Reading a nanobody interface one mutant at a time

The target is a nucleotidyltransferase domain-containing protein from Bacteroidota, possibly just one domain of it. The site combines its N-terminus, a hydrophobic helix end with the following loop, and a neighboring loop and strand.

Target sequence: MENTLNSLISSLKLLSNNKCYLFGSIIDENRNLKNDIDILILYKNENEPKIIREKLDQILILFPIHIIFLTYEEEDELNFIQRVNAVLI

Starting nanobody: QVQLQESGGGLVQAGGSLRLSCAASGYTSSIYGMGWYRQAPGKEREFVAAINRVGDILYADSVKGRFTISRDNAKNTVYLQMNSLKPEDTAVYYCAAGSSYEGPGLYWGQGTQVTVSS

Predicted structure:
Amino acid sequence: MENTLNSLISSLKLLSNNKCYLFGSIIDENRNLKNDIDILILYKNENEPKIIREKLDQILILFPIHIIFLTYEEEDELNFIQRVNAVLI
Amino acid sequence: QVQLQESGGGLVQAGGSLRLSCAASGYTSSIYGMGWYRQAPGKEREFVAAINRVGDILYADSVKGRFTISRDNAKNTVYLQMNSLKPEDTAVYYCAAGSSYEGPGLYWGQGTQVTVSS
């Protein structure tokens, strides 16, 4: 049985122009998933979120994934990565 | 664990129809989405269709309008109605389920052969 966390990570790594982070319960110490899989994706161009969701459509339908999209400027302002201890993919 | 059992494959002439079933057992409450992939000899496994717990449905472009996925929640079973079959649909069809049991994972069935003759 293939480790599908690795499959999700592989799909996200195909987004070569975006930094992607895991956060929330999936990075909890016990690693048991209780709720959604929380992902942060940093982007630059306003059309990227739609394109990214289309590229990820297969995993988005099979898993309860919640994506937060922030521009780099928004992340600089919010410091979200540090606040939630997000882990770079 | 989650286990998946496919059925309904077989030989059919082009233009014909088949209906595939996939029954899930084990920790089925952990399943969010279920669907179908297929693999023809010498080709990569490719996505066909999926349906999730909240009712979203996704089809590959190559099967839109010809295939219909549905789910019977009471039986933990998904169905793939395949109409207007073409020789290019010939493949082993695999059921897949996205499950959160012991972390996010894809579970696979053993596969069922679909052969479409011209």
């Amino acid at each position: 049985m293939e480790n599908t966390l690795n499959s999700l990570i592989s799909s996200l790594k195909l987004l070569s122009n975006n930094k992607c982070y895991l956060f929330g319960s999936i990075i909890d110490e016990n690693r048991n998933l209780k709720n959604d899989i929380d992902i942060l994706i940093l982007y630059k161009n306003e059309n990227e979120p739609k394109i990214i969701r289309e590229k990820l459509d297969q995993i988005l339908i099979l898993f309860p994934i919640h994506i937060i999209f922030l521009t780099y400027e928004e992340e600089d302002e919010l410091n979200f990565i540090q606040r939630v201890n997000a882990v770079l993919i | 664990q989650v286990q998946l059992q496919e059925s309904g494959g077989g030989l059919v002439q082009a233009g014909g129809s088949l209906r595939l079933s996939c029954a899930a057992s084990g920790y089925t409450s952990s399943i969010y989405g279920m669907g179908w992939y297929r693999q023809a000899p010498g080709k990569e496994r490719e996505f066909v269709a999926a349906i999730n717990r909240v009712g979203d449905i996704l089809y590959a472009d190559s099967v839109k309008g010809r295939f219909t996925i549905s789910r019977d929640n009471a039986k933990n079973t998904v169905y793939l109605q395949m109409n207007s079959l073409k020789p290019e649909d010939t493949a082993v069809y695999y059921c897949a389920a996205g499950s959160s049991y012991e972390g996010p994972g894809l579970y696979w069935g053993q596969g069922t052969q679909v052969t479409v003759s011209s």

Numbering runs sequentially along each chain, without an antibody scheme. Every structure here is a model, and every gain, loss or tie is calculated rather than measured.

At the start, the binder's CDR1 and CDR2 loops gather around target Ile61 and Leu62, with binder Tyr32 extending to target Phe63 and Pro64. CDR3 reaches target Thr4, Ile26, Ile37 and Phe63, while the framework meets target Gln58. Each mutant is built on, and compared with, the current lead, initially this nanobody.

What happens with Gly33Ile in CDR1 and Leu106Tyr in CDR3?

Result: The pair is predicted to impair binding greatly. Gly33 makes a backbone hydrogen bond with target Leu62, whereas isoleucine only rests against it. Leu106 holds target Thr4 and Phe63, but tyrosine finds no stable partner. The nanobody docks differently, perhaps because of the added bulk at either position.

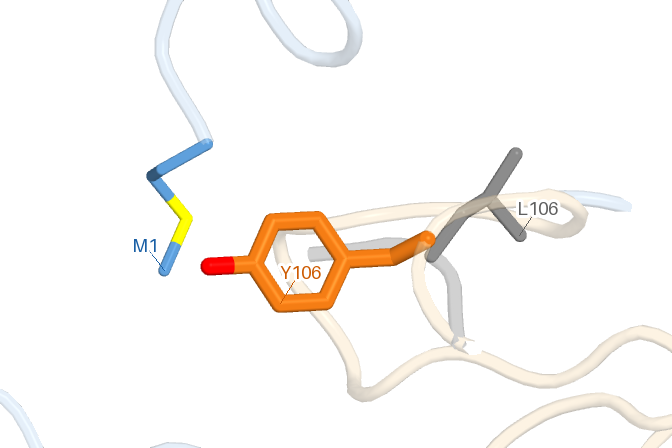
Leu106Tyr with target Met1, the old binder overlaid on the new pose; in close-ups, old side chains are gray, new ones orange and target residues blue. Each close-up shows one of several predicted models, with close polar atoms joined by dashes; the text follows the consensus of the predictions, so the two can differ.

How do Gly35Pro in CDR1 and Ile57Leu in CDR2 fare?

Result: This mutant ranks higher and becomes the current lead. Proline's ring lies against target Leu62, which glycine only grazes, while position 57 stays marginal to target Ile61. Binder Pro104 gains a backbone hydrogen bond with target Thr4, Leu106 switches its own from Thr4 to target Glu2, and Trp108 also bonds to Glu2. Binder Tyr37 loses its bond to target Gln58. Fuller cover of Leu62 may help, but neither mutation is tested alone.

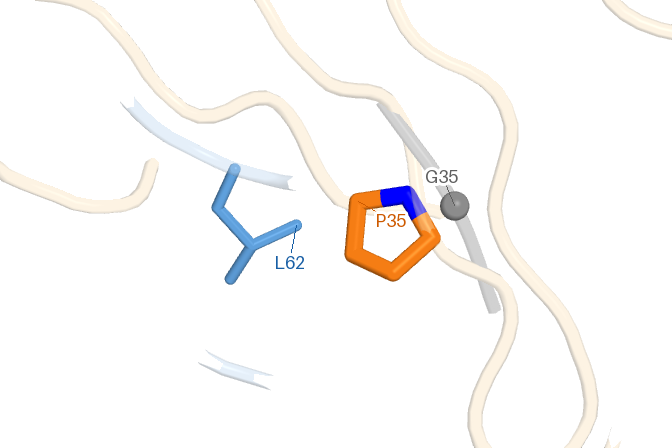
Gly35Pro beside target Leu62.

What does Gly98His do in CDR3?

Result: It is computed to be strongly unfavorable. Glycine sits at the fringe of target Leu62 and Phe63, and with histidine the nanobody cannot be placed reliably. The ring may not fit, or the loop may need glycine's flexibility.

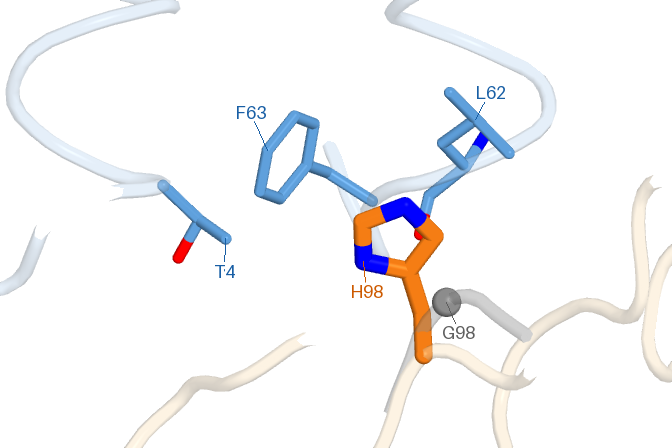
Gly98His with target Thr4, Leu62 and Phe63.

What about Gly98Val together with Gly103Asp, also in CDR3?

Result: The mutant ranks far lower. The glycines only brush the target, Gly98 at Leu62 and Phe63 and Gly103 at Lys34, yet replacing both leaves the docking uncertain. Either could matter for the loop's shape.

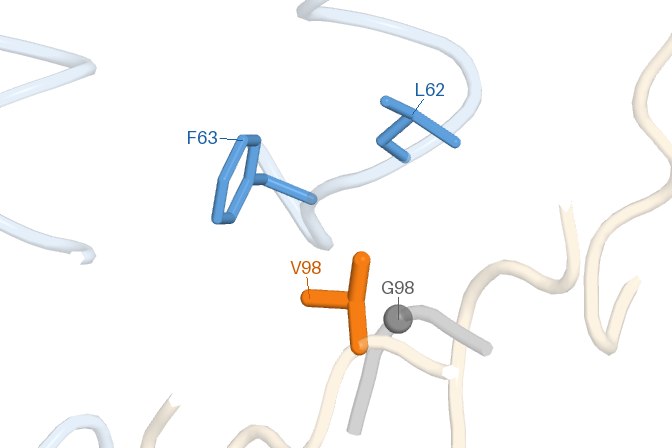
Gly98Val with target Leu62 and Phe63.

How does Ser100Ile in CDR3 compare?

Result: It is predicted to improve binding and joins the current lead. Serine contacts only target Asn35, while isoleucine spans Lys34 through Ile37 and reaches Phe63 and Pro64. Its branched hydrocarbon probably fills a nonpolar gap between these two target segments. Binder Gly105 also regains a backbone hydrogen bond to target Thr4.

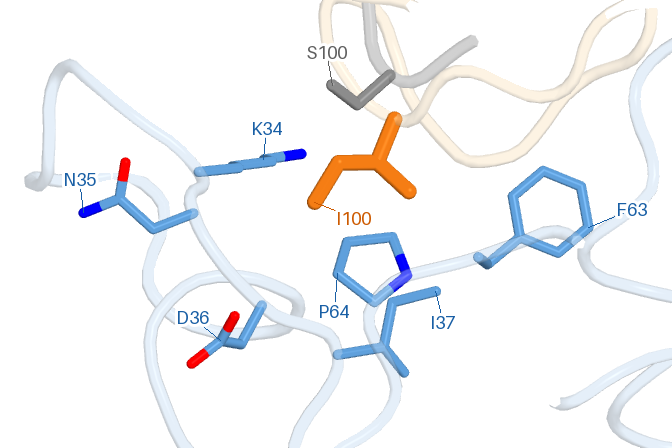
Ser100Ile with target Lys34 through Ile37, Phe63 and Pro64.

What follows from Gly105Met in CDR3?

Result: The ranking is essentially unchanged, and glycine stays. Methionine lies along target Met1, Glu2 and Asn3, but the backbone bond to target Thr4 disappears, as does binder Leu106's contact with target Phe63. Gains and losses seem to cancel.

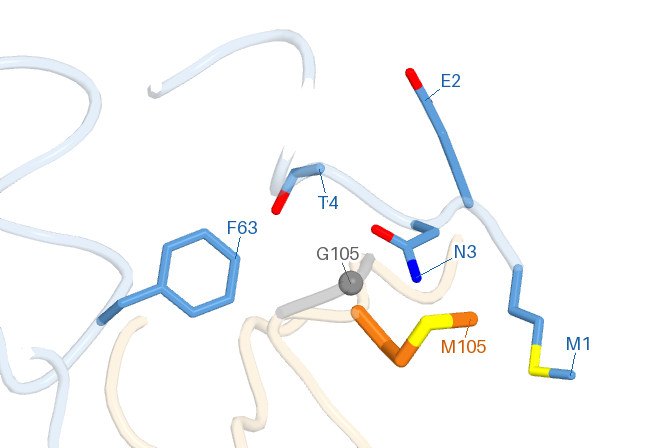
Gly105Met with target Met1 through Thr4 and Phe63.

What is the effect of Tyr32Trp in CDR1?

Result: It is computed to be about neutral and is not kept. Tryptophan retains tyrosine's contacts with target Leu62, Phe63 and Pro64, giving up Ile61 but hydrogen bonding to the Phe63 backbone. Either large aromatic appears able to cover this surface.

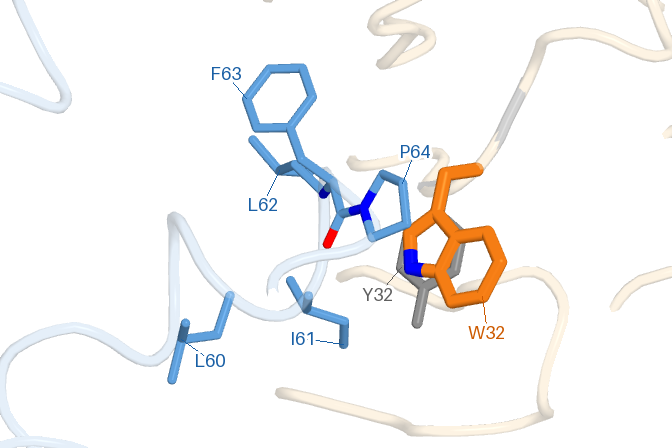
Tyr32Trp with target Leu60 through Pro64.

How does Gly98Arg in CDR3 turn out?

Result: A large loss of binding is predicted. Glycine's light touch on target Leu62 and Phe63 gives way to a complex with no dependable arrangement. Aromatic, branched and charged replacements have all ended this way, suggesting a need for glycine itself, though valine was not tested alone.

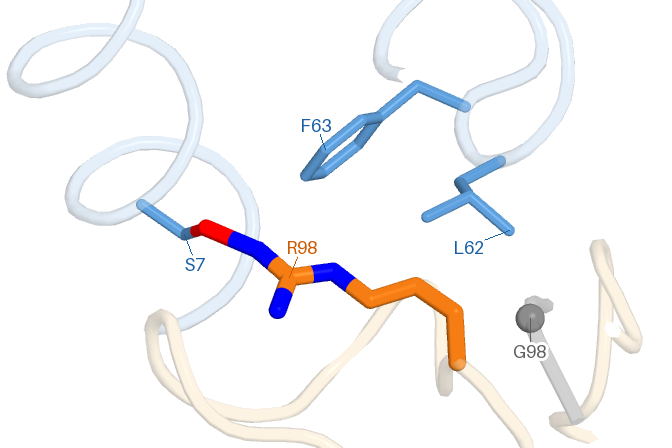
Gly98Arg with target Ser7, Leu62 and Phe63.

Where do Ile100Val and Leu106Phe, both in CDR3, leave the design?

Result: It ranks much lower. Of isoleucine's broad patch, the shorter valine keeps only target Pro64. Phenylalanine meets target Leu62 instead of Thr4 and Phe63, and both binder position 106 and Trp108 lose their hydrogen bonds to target Glu2. Shape seems to matter even among hydrophobic residues, though the two effects cannot be separated.

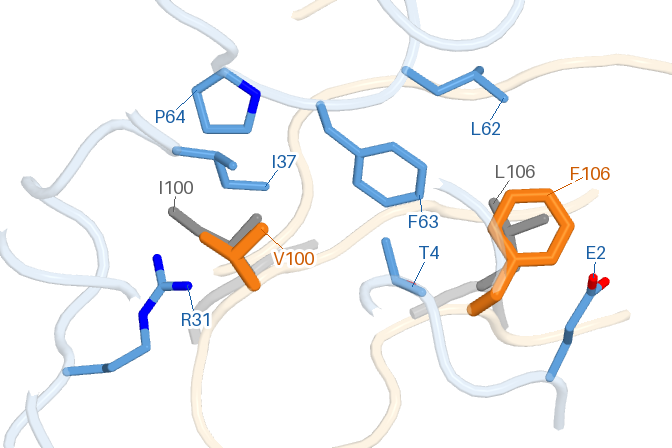
Ile100Val and Leu106Phe with target Glu2, Thr4, Ile37 and Leu62 through Pro64.

What comes of Leu57Asn in CDR2?

Result: The mutation is computed to be highly unfavorable. Both residues merely skim target Ile61, so the contacts do not explain this. A hydrophobic side chain here may support the binder's own loop.

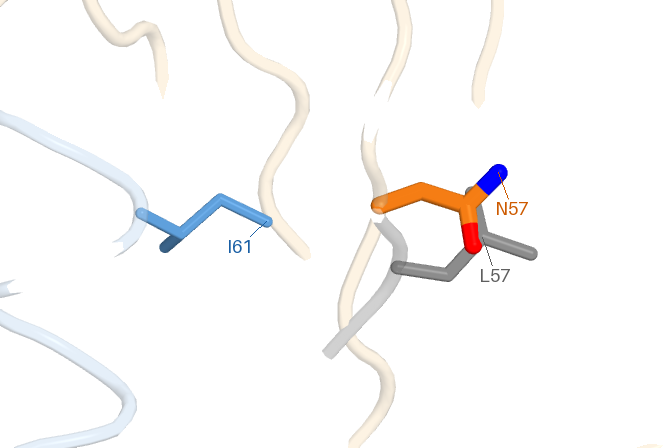
Leu57Asn near target Ile61.

What if Asn52Asp in CDR2 is combined with Tyr107Leu in CDR3?

Result: Predicted binding is severely impaired. In the current lead, Asn52 contacts target Ile61 and hydrogen bonds to its backbone, while Tyr107 leans on target Met1. The mutant has no trustworthy pose. Aspartate lacks asparagine's hydrogen bond donor and brings charge to a nonpolar patch, but the tyrosine's removal may also contribute.

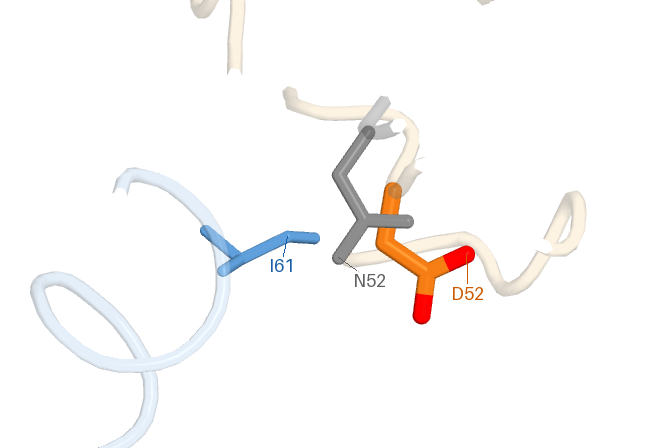
Asn52Asp with target Ile61, the mutant overlaid on the earlier pose.

How does Asn52Asp fare alongside Tyr32Asp in CDR1?

Result: This pair ranks far below the current lead. Two carboxylates replace the ring covering target Ile61 through Pro64 and the amide bonded to Ile61, and the docking is unresolved. Burying charge against these hydrophobic residues is probably costly.

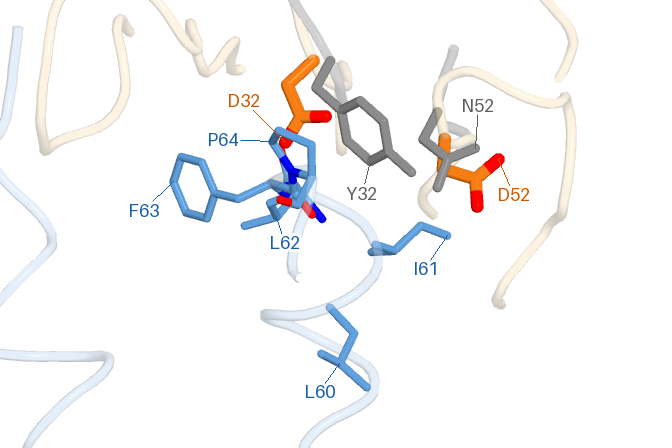
Tyr32Asp and Asn52Asp with target Leu60 through Pro64, the mutant overlaid on the earlier pose.

What do Tyr101Ala and Pro104Val do in CDR3?

Result: Together they are computed to be favorable, and both enter the current lead. Tyr101 has no lasting target contact, and alanine just reaches target Leu33. Valine preserves proline's backbone bonds with target Thr4 and its contacts with Leu5, Ile37 and Phe63, but not Ile26. Binder Gly105 loses its bond to Thr4. The contacts offer no clear reason for the gain, which may lie in the loop's conformation.

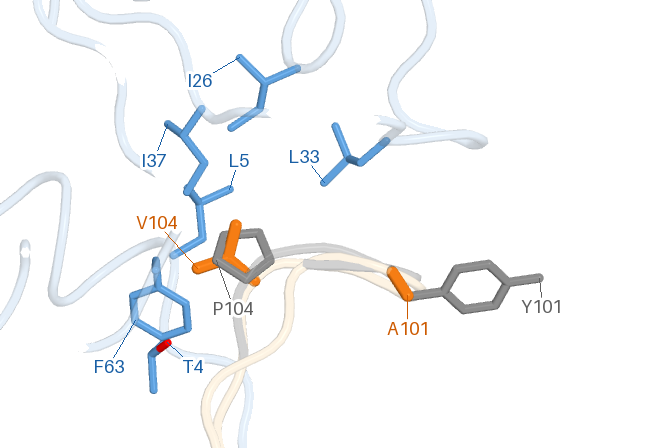
Pro104Val and Tyr101Ala with target Thr4, Leu5, Ile26, Leu33, Ile37 and Phe63.

What happens with Tyr32Leu in CDR1 and Asn52Ile in CDR2?

Result: They are predicted to impair binding sharply. The aromatic cover over target Ile61 through Pro64 and the amide that bonds to Ile61 are both removed, and no convincing pose emerges. Hydrophobicity alone apparently cannot replace them.

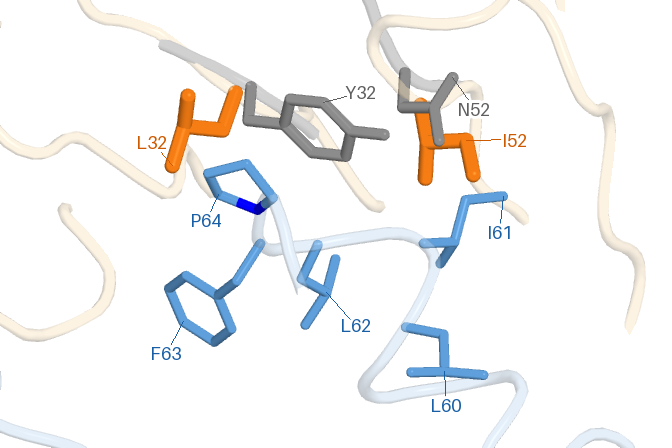
Tyr32Leu and Asn52Ile with target Leu60 through Pro64, the mutant overlaid on the earlier pose.

How do Tyr32Ser in CDR1 and Val104Ser in CDR3 compare?

Result: The mutant ranks much lower. Ser32 keeps target Phe63 and Pro64 and bonds to the Leu62 backbone, but lets go of Ile61. Ser104 abandons valine's Thr4 bonds and hydrophobic contacts, only grazing target Met1. Binder Asp56, Ile100 and Leu106 each lose a contact too. Small polar residues likely leave this nonpolar surface poorly filled.

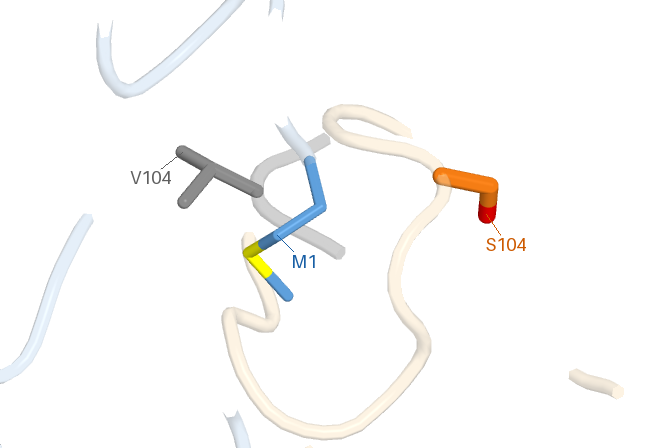
Val104Ser with target Met1, the old binder overlaid on the new pose.

What about Tyr32His in CDR1 with Leu106Asn in CDR3?

Result: The combination is computed to be very unfavorable. Histidine holds target Phe63 and Pro64 but not Ile61 or Leu62. Asparagine keeps target Glu2 and Thr4 but releases Phe63, as does binder Ile100. Binder Asn52 loses its bond to target Ile61, and Val104 one of its bonds to Thr4. The more polar pair seems to loosen the whole interface.

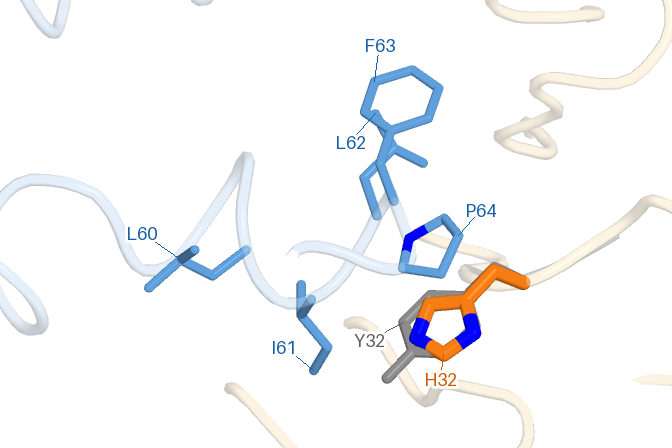
Tyr32His with target Leu60 through Pro64.

What does Ile100Arg do in CDR3?

Result: It is predicted to impair binding. Arginine hydrogen bonds to target Ser25 and the backbones of Asn35 and Asp36, and still touches Ile37, but forfeits Phe63 and Pro64. The new polar bonds apparently do not repay the lost hydrophobic contact.

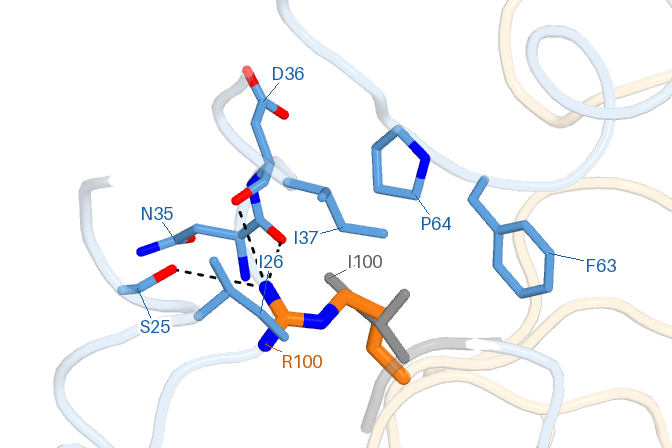
Ile100Arg with target Ser25, Asn35 through Ile37, Phe63 and Pro64.

The best design overall carries Gly35Pro, Ile57Leu, Ser100Ile, Tyr101Ala and Pro104Val. It ranks far higher than the start, and its interface is modelled with confidence.

Final nanobody: QVQLQESGGGLVQAGGSLRLSCAASGYTSSIYGMPWYRQAPGKEREFVAAINRVGDLLYADSVKGRFTISRDNAKNTVYLQMNSLKPEDTAVYYCAAGSIAEGVGLYWGQGTQVTVSS

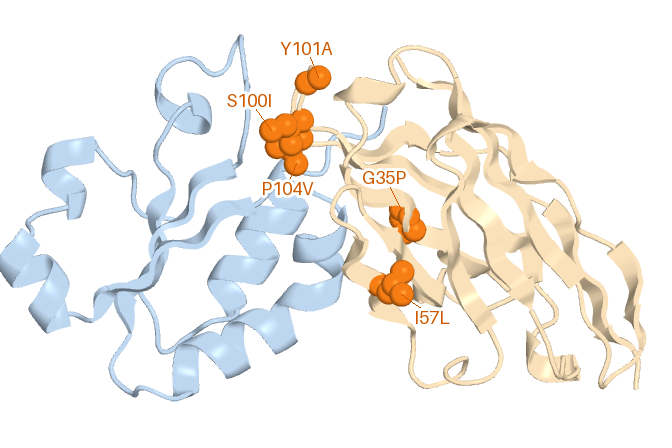
The final complex, with the target pale blue, the binder pale orange and side chains that differ from the start as orange spheres.

The predictions favor a binder that closely covers target Ile61 through Pro64 and Ile37. That means a large aromatic at binder position 32, tyrosine or tryptophan, and isoleucine at 100. Pro35, Val104 and Leu106 add compact hydrophobic contacts, although their evidence comes from paired mutations. Hydrogen bonds anchor this cover: binder Gly33 to target Leu62, Asn52 to target Ile61, Val104 to target Thr4, and Leu106 and Trp108 to target Glu2.

The predictions also favor keeping glycine at binder position 98 and a hydrophobic residue at 57, despite their slight target contact. They argue against arginine at 100 and, less directly, against replacing Asn52, placing small or polar residues at 32, 104 or 106, or putting an aromatic ring at 106.